The target is the RusA family crossover junction endodeoxyribonuclease from the Bacillus cereus group.

Target sequence: MVRHFVVPGRAQAKQRPRLYRGVAYTPQATKDYEAKMRNEYVEAYENEDPLQGDLTVTVRVYFNKKNHGDLDNYVKTLDGLNKVAWVDDKQIKEIHAFLVIDKTVEERMEITISPLQ

Starting nanobody, numbered sequentially along the chain: QVQLVESGGGLVQAGGSLRLSCAASRRKVVILEIAWFRQAPGKEREFVAKIAVALGTTTYGDSVKGRFTISRDKGKNTVYLQMDSLKPEDTAVYYCAADTNNDSSTDAKDYDYWGQGTQVTVSS

Modelled complex:
């Protein structure tokens, strides 16, 4: 059982909390992106239960400029699907992640969730 | 946007039962957990129970554990609170609330969306 969906727009890296001018640098941008990801997933699979069993997740992050962050920080946004797309993050046994830089692409994140094979 | 509508409150004798309903509707916002809180006259709002909408995992406040059961109807986006063995001290306005920010909390401050409340009165 394979599930595939797209999060349109420039991906937001999951960042560590920081102080900036006496104000904690909020993870709000991270929370907003994870909420956007959940909404896109639910729009595609609204009537489907969270996936059971061991999973492989493939992530492709598309940028049209070289000014992107580190790939692993985009992968961490998958935490937003915990308890929605799958029961527990421990189900994820493999992650295949790719940065795609191409001046002609629409910036987006593509996510494919598959049974572990 | 999230809208929550409670129903099922009323007057019941001690030892009796009531079933509250929380009908949820959403637009562009995923509801992660729904909780029940209650507030008795002259008291602070108290956590009663919560349920993870997708998983069905439940958590109960100590004062209601073993007597109240929270459940969901996946087909109708409705959460229920079955209240058994009711006591006069359960008399309160009962509110449902939604967590949309993955806070997984029993603190009322962490819930941004609230219903109007429904009165439950348990007579001696």
């Amino acid at each position: 059982m394979v599930r595939h969906f797209v999060v349109p727009g420039r991906a937001q890296a999951k960042q560590r909390p920081r102080l900036y001018r006496g104000v904690a640098y909020t993870p709000q941008a991270t929370k907003d992106y994870e909420a956007k990801m959940r909404n896109e997933y639910v729009e595609a699979y609204e009537n489907e239960d969270p996936l059971q069993g061991d999973l492989t997740v493939t992530v492709r992050v598309y940028f049209n400029k070289k000014n992107h962050g580190d790939l692993d920080n985009y992968v961490k946004t998958l935490d937003g699907l915990n308890k929605v797309a799958w029961v527990d993050d421990k189900q994820i046994k493999e992650i295949h992640a790719f940065l795609v830089i191409d001046k002609t692409v629409e910036e987006r994140m593509e996510i494919t969730i598959s049974p572990l094979q | 946007q999230v809208q929550l509508v409670e129903s099922g409150g009323g007057l019941v004798q001690a030892g009796g039962s009531l079933r509250l309903s929380c009908a949820a509707s959403r637009r562009k916002v995923v509801i992660l957990e729904i909780a029940w809180f209650r507030q008795a006259p002259g008291k602070e709002r108290e956590f009663v129970a919560k349920i993870a909408v997708a998983l069905g995992t439940t958590t109960y406040g100590d004062s209601v554990k073993g007597r109240f059961t929270i459940s969901r109807d996946k087909g109708k986006n409705t959460v229920y609170l079955q209240m058994d063995s009711l006591k006069p001290e359960d008399t309160a306005v009962y509110y449902c609330a939604a967590d949309t920010n993955n806070d997984s909390s029993t603190d009322a401050k962490d819930y941004d969306y609230w219903g109007q409340g429904t009165q439950v009165t348990v007579s001696s």

All structures and binding outcomes here are computed by a model that assesses the interface, and none is measured.

## V30D

Binder V30, in CDR1, rests against target R38, N39 and V42. What happens when it becomes aspartate?

The variant is less likely to bind, by the model, so the starting design remains the running best. No reliable pose emerges. Despite the nearby arginine, burying a charge against this helix probably costs more than it returns.

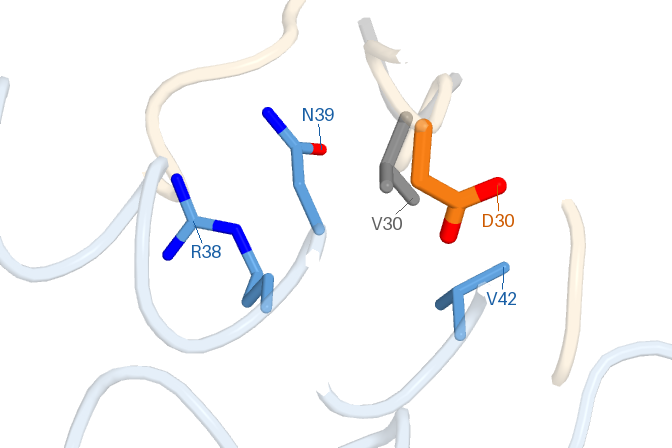
V30D beside target R38, N39 and V42, with the old side chain gray, the new one orange and target residues blue. Each close-up shows one of several predicted models, with close polar atoms joined by dashes; the discussion ignores those that don't recur across predictions.

## V29Y

The neighboring binder residue, V29, only grazes target N39. How does a larger, aromatic tyrosine fare?

It ranks about the same and is not kept. The model cannot place this variant with confidence, so there are no contacts to explain the result.

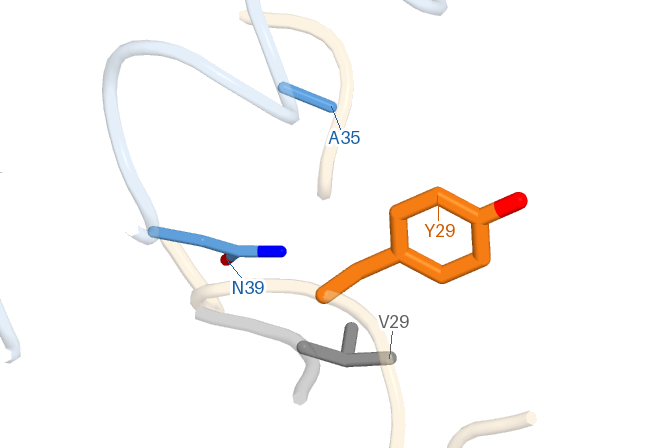
V29Y with target A35 and N39.

## L32W and L55F

Binder L32 in CDR1 lies against target R38, while L55 in CDR2 meets target P50, K83 and V87. What follows if both become aromatic?

The pair comes out behind in the prediction and is dropped. Its pose is uncertain. The rings may be too bulky, though neither mutation can be blamed separately.

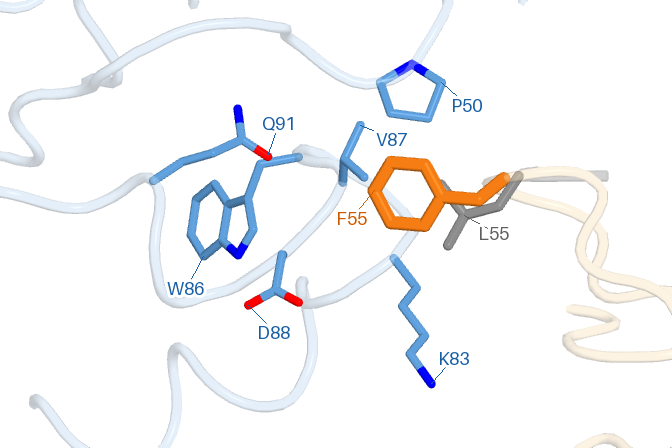
L55F, with the variant laid onto the earlier design's pose, near target P50, K83, W86, V87, D88 and Q91.

## D103W

Binder D103, in CDR3, has no consistent contact with the target. Does a tryptophan here make a difference?

D103W is expected to reduce affinity, and aspartate stays. Without a dependable pose, the cause is unclear. A residue outside the interface may still help shape its loop.

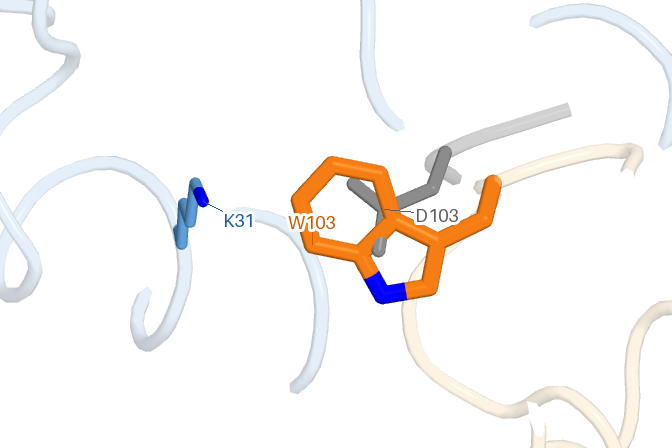
D103W with target K31.

## L55V

Binder L55 sits against the target loop residues P50, K83 and V87. What does shortening it to valine do?

This variant ranks higher and becomes the running best. V55 touches the same target residues, so new partners do not explain the gain. A compact hydrophobic side chain may simply fit with less crowding.

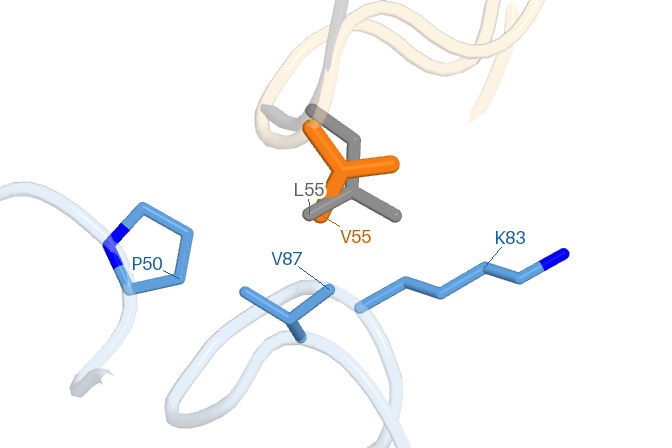
L55V among target P50, K83 and V87.

## A54R

Next door in CDR2, binder A54 lightly brushes target P50, K83 and V84. How does a long, positively charged arginine compare?

A54R is computed to be favorable and joins L55V in the running best. R54 lies against target V84 and hydrogen-bonds to the backbone of target E48 and V84. Elsewhere, binder E33 gains a salt bridge with target K83, and binder N101 meets target K31. Arginine probably suits the site because it can reach backbone carbonyls and donate hydrogen bonds to them.

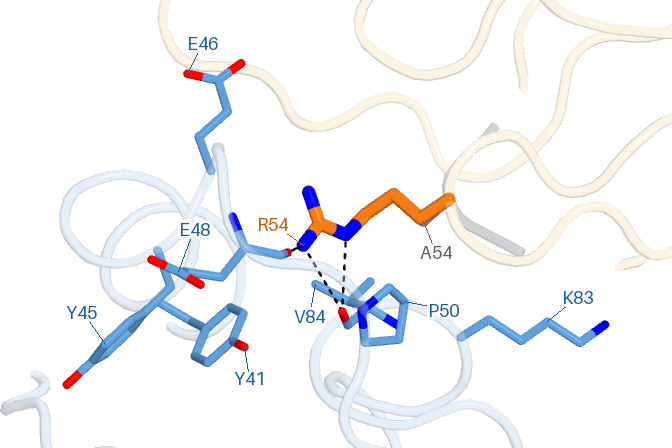
A54R with target Y41, Y45, E46, E48, P50, K83 and V84.

## L32Q

Binder L32 leans on target R38. What is the effect of glutamine, which is similar in size but polar?

The variant ranks lower, so leucine stays. Q32 keeps the contact with target R38, adds a hydrogen bond to it and reaches target V84. These added contacts do not explain the decline, although stripping water from the amide may cost more than the bond repays.

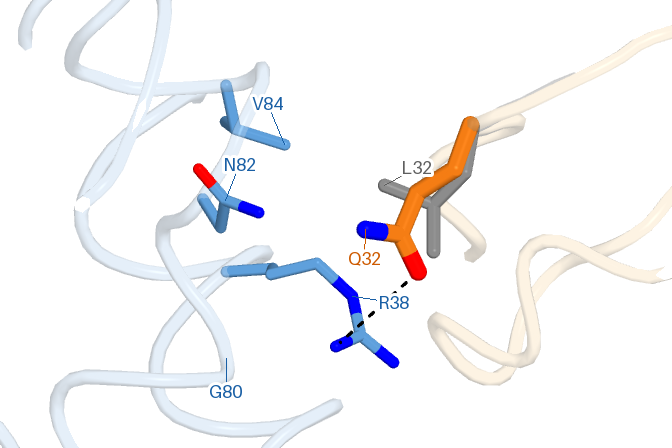
L32Q near target R38, G80, N82 and V84.

## S104N

Binder S104, in CDR3, makes only glancing contact with target K83. Does asparagine alter the picture?

The prediction is essentially unchanged, and the running best keeps serine. N104 also just skims target K83, so the larger polar group appears to add little.

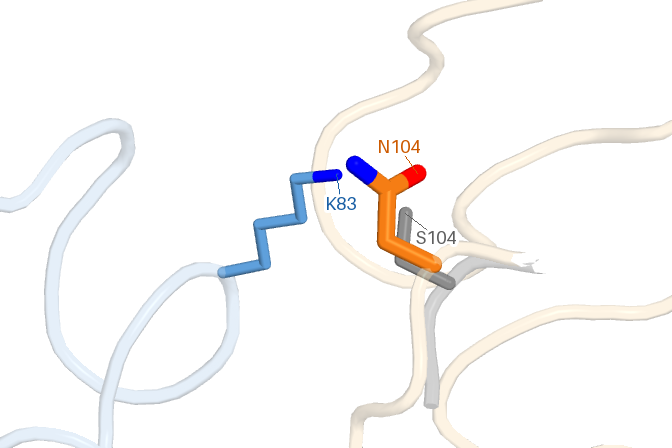
S104N beside target K83.

## L32D and R54I

Binder L32 contacts target R38, and binder R54 rests on target V84 while bonding to the backbone of E48 and V84. How do aspartate at 32 and isoleucine at 54 fare together?

They are computed to be unfavorable, and neither is carried forward. D32 forms a salt bridge with target R38, while I54 touches target P50 and V84 without the backbone bonds. Binder N102 gains a hydrogen bond to the target N82 backbone, and binder R26 loses a salt bridge with target E46. Losing arginine's bonds or burying aspartate could each be responsible.

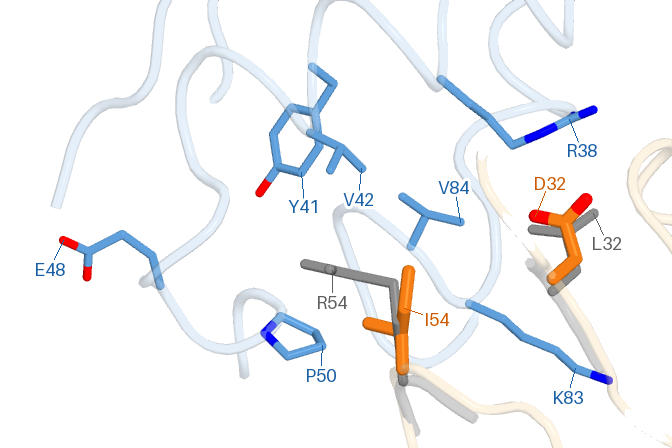
R54I and L32D with target R38, Y41, V42, E48, P50, K83 and V84.

## T100W

Binder T100, in CDR3, hydrogen-bonds through its backbone to target R38. What happens with tryptophan in its place?

By the model, this variant is less likely to bind, and it is set aside. W100 retains the backbone bond and adds contact with target A35, so the contacts offer no clear cause. The large ring may strain the loop.

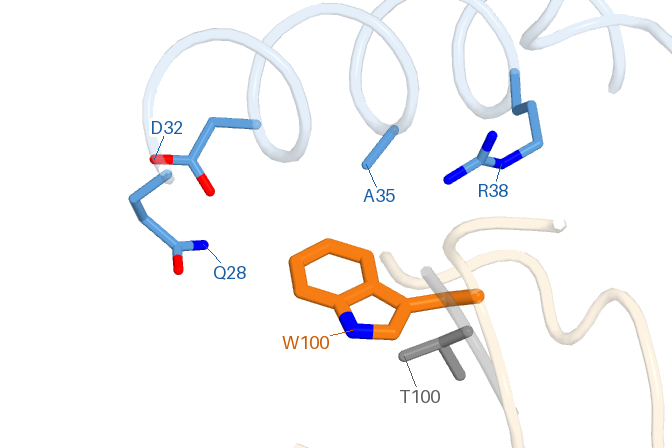
T100W near target Q28, D32, A35 and R38.

## R26N and V30S

In CDR1, binder R26 forms a salt bridge with target E46, and binder V30 sits on target R38, N39 and V42. What comes of making both neutral and polar?

The variant comes out far behind in the prediction, leaving the running best unchanged. It has no trustworthy pose. Removing both a charge pair and hydrophobic packing plausibly loosens CDR1, but each mutation's share is unknown.

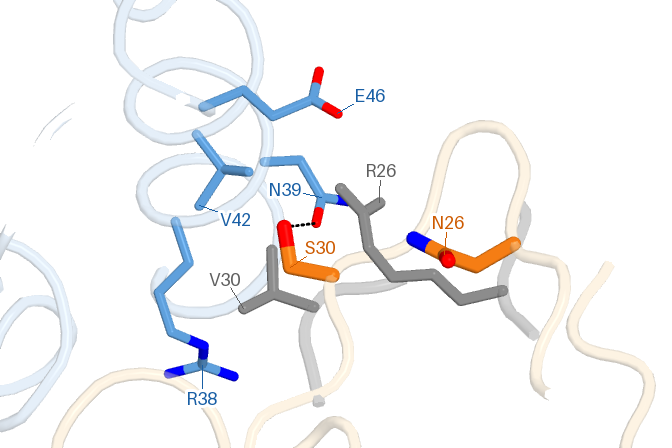
V30S and R26N with target R38, N39, V42 and E46.

## L32V and V55A

Binder L32 touches target R38, and binder V55 touches target P50, K83 and V87. What if both shrink but stay nonpolar?

The pair is expected to enhance affinity greatly, and both mutations enter the running best alongside R54. V32 now meets target R38, K83 and V84, while A55 keeps K83 and V87 but leaves P50. Binder E33 and A52 settle against target K83, and binder R54 adds a hydrogen bond to the target Y45 backbone. Smaller side chains may let both loops seat more closely, though the credit cannot be divided.

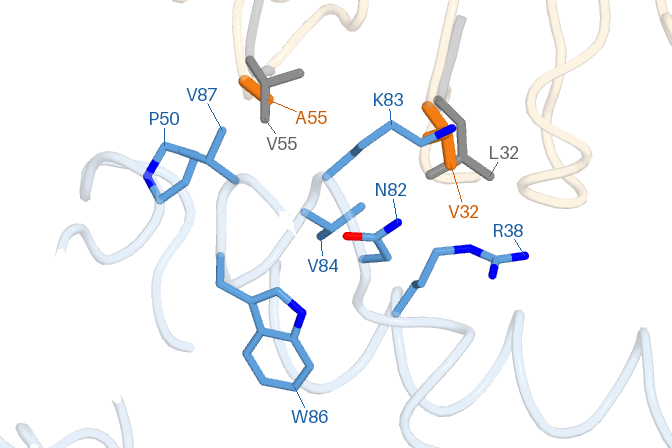
V55A and L32V among target R38, P50, N82, K83, V84, W86 and V87.

## N102S

In the running best, binder N102 of CDR3 hydrogen-bonds to target K83 and to the backbone of target G80 and N82. How does the shorter serine compare?

Serine ranks lower and is not adopted. S102 bonds to target R38 and the G80 backbone, but no longer to N82 or K83. Binder V32 and E33 lose their packing against target K83, and binder K50 now sits near that like charge. Asparagine's amide probably helps hold this target loop in position.

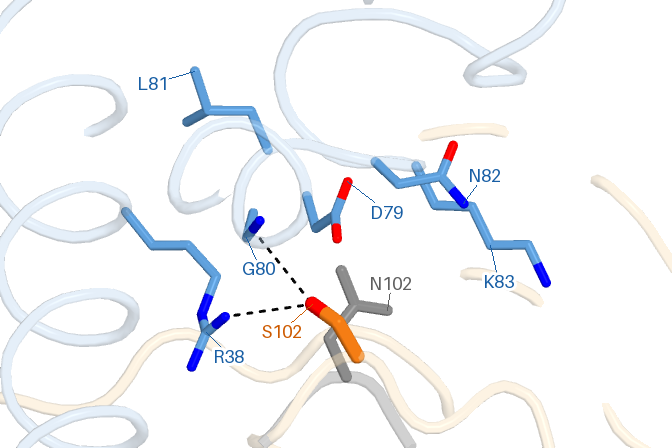
N102S with target R38, D79, G80, L81, N82 and K83.

## T100F

Binder T100 still engages target R38 through a backbone hydrogen bond. What does phenylalanine do in this setting?

The model finds the variant far less likely to bind, so threonine remains. The backbone bond survives, but binder V32 loses target V84, and binder N102 trades its bonds to target G80 and K83 for the D79 backbone. Binder K50 also ends up close to the like-charged target K83. As with tryptophan, an aromatic ring here may distort CDR3.

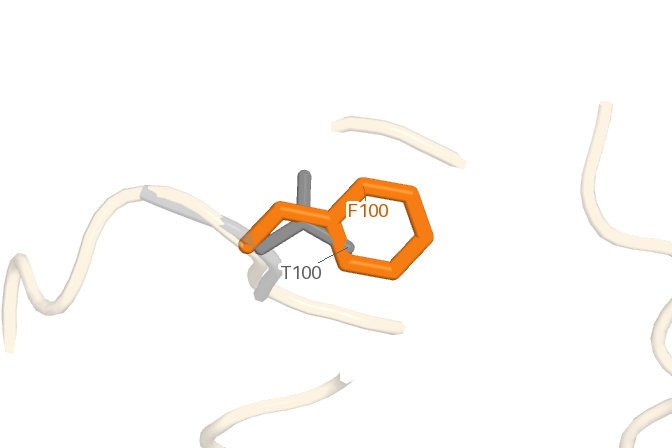
T100F, with no target residue close enough to be drawn.

## R54A and A55I

Binder R54 lies on target V42 and V84 and bonds to the backbone of Y45, E46, E48 and V84, while binder A55 touches target K83 and V87. What results from shrinking the first and enlarging the second?

This combination is expected to reduce affinity and is discarded. A54 makes only faint contact, and I55 meets target P50, K83 and V87. Binder E33 and A52 no longer pack against target K83, and binder N102 loses its bond to target G80. Both the missing arginine and renewed bulk at 55 may contribute.

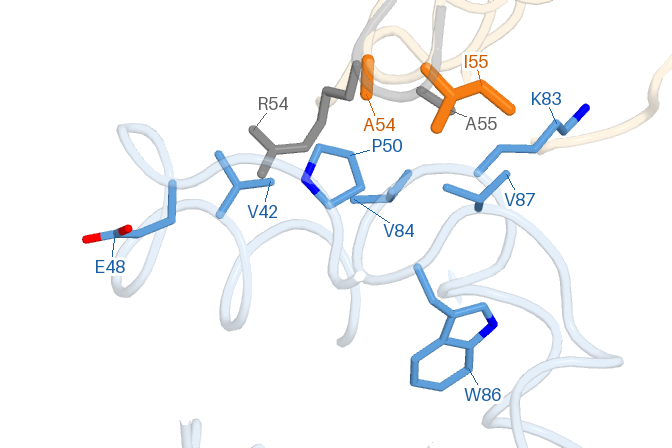
R54A and A55I near target V42, E48, P50, K83, V84, W86 and V87.

## E33A

Binder E33, in CDR1, lies along target K83 and forms a salt bridge with it. What does trimming it to alanine do?

E33A comes out behind in the prediction, and glutamate is retained. A33 has no lasting target contact. With no other contact changing, the result suggests that pairing with this lysine is useful.

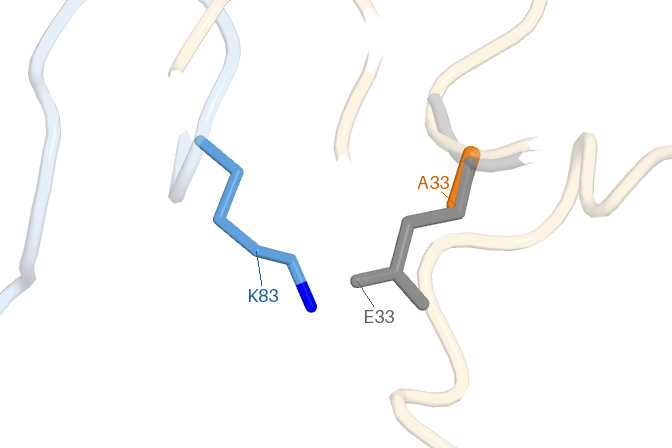
E33A beside target K83.

## A52W

Binder A52, in CDR2, sits against target K83. How does the broad ring of tryptophan fare here?

It is computed to be strongly unfavorable, so alanine stays. W52 still touches target K83, and binder R54 picks up target P50. However, binder E33 loses its packing against target K83, binder A55 loses target V87, and binder N102 loses its bond to target G80. The ring probably wedges the surfaces apart.

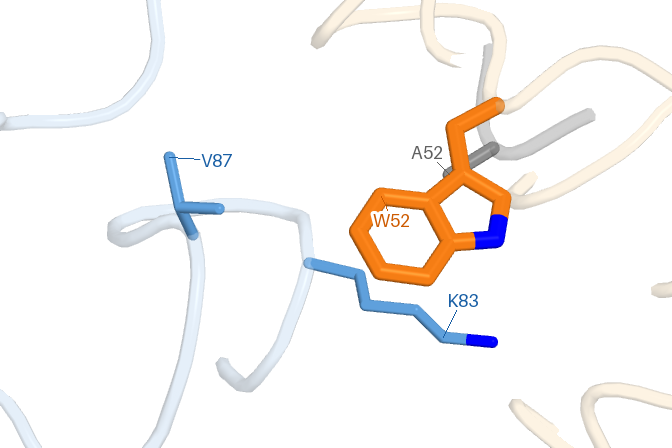
A52W with target K83 and V87.

## T57S

Binder T57, in CDR2, scarcely reaches target V87. Does removing a methyl group to give serine matter?

The variant ranks about level with the running best and is not taken up. S57 brushes target K83 instead, which suggests a peripheral position where either small hydroxyl side chain serves.

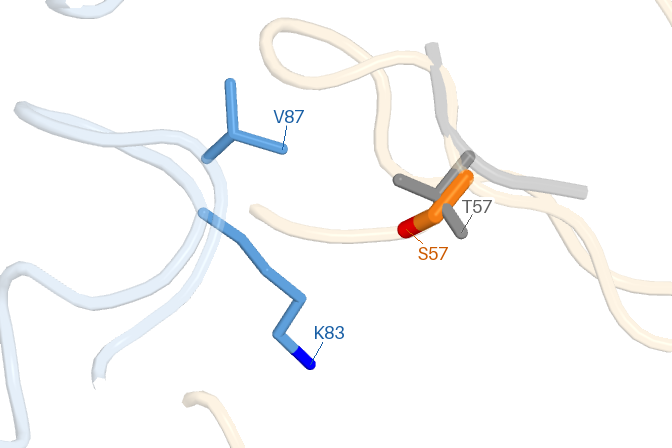
T57S near target K83 and V87.

## What the predictions favor

The best design overall carries L32V, A54R and L55A. It ranks far higher than the starting nanobody, and its interface is predicted with confidence.

Final sequence: QVQLVESGGGLVQAGGSLRLSCAASRRKVVIVEIAWFRQAPGKEREFVAKIAVRAGTTTYGDSVKGRFTISRDKGKNTVYLQMDSLKPEDTAVYYCAADTNNDSSTDAKDYDYWGQGTQVTVSS

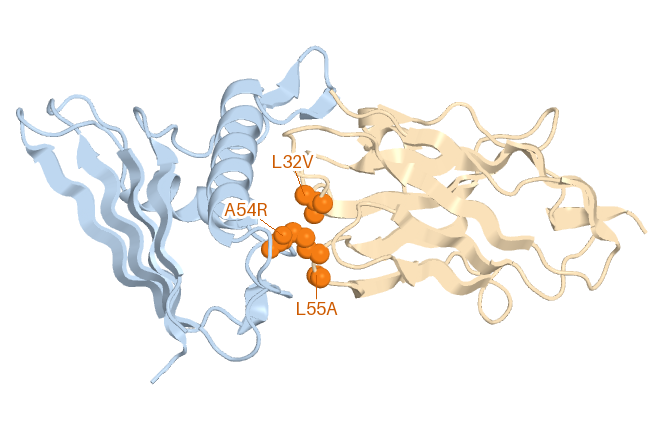
The whole final complex, with the target pale blue, the binder pale orange and side chains that differ from the start as orange spheres.

The predictions favor a binder that fits closely against the target helix bearing R38, N39 and V42 and the target loop around K83. On the binder, that means compact hydrophobic valines at 30 and 32 and small alanines at 52 and 55.

Polar groups are favored where they have well-placed partners. Binder R54 reaches the backbone of target Y45, E46, E48 and V84, and the acidic binder E33 pairs with target K83. The amide of binder N102 links that lysine with the backbone of target G80 and N82. In support, binder K74 pairs with target D49, binder N101 touches target K31, binder S104 bonds to target K83, and the backbone of binder T100 bonds to target R38.

The predictions disfavor aromatic bulk at binder positions 52, 100 and 103, a negative charge at 30, polar residues at 32 and larger side chains at 55, although some of that evidence comes from paired mutations. An added contact is not enough in itself, and the changes most worth avoiding include those that disturb the close fit around target K83.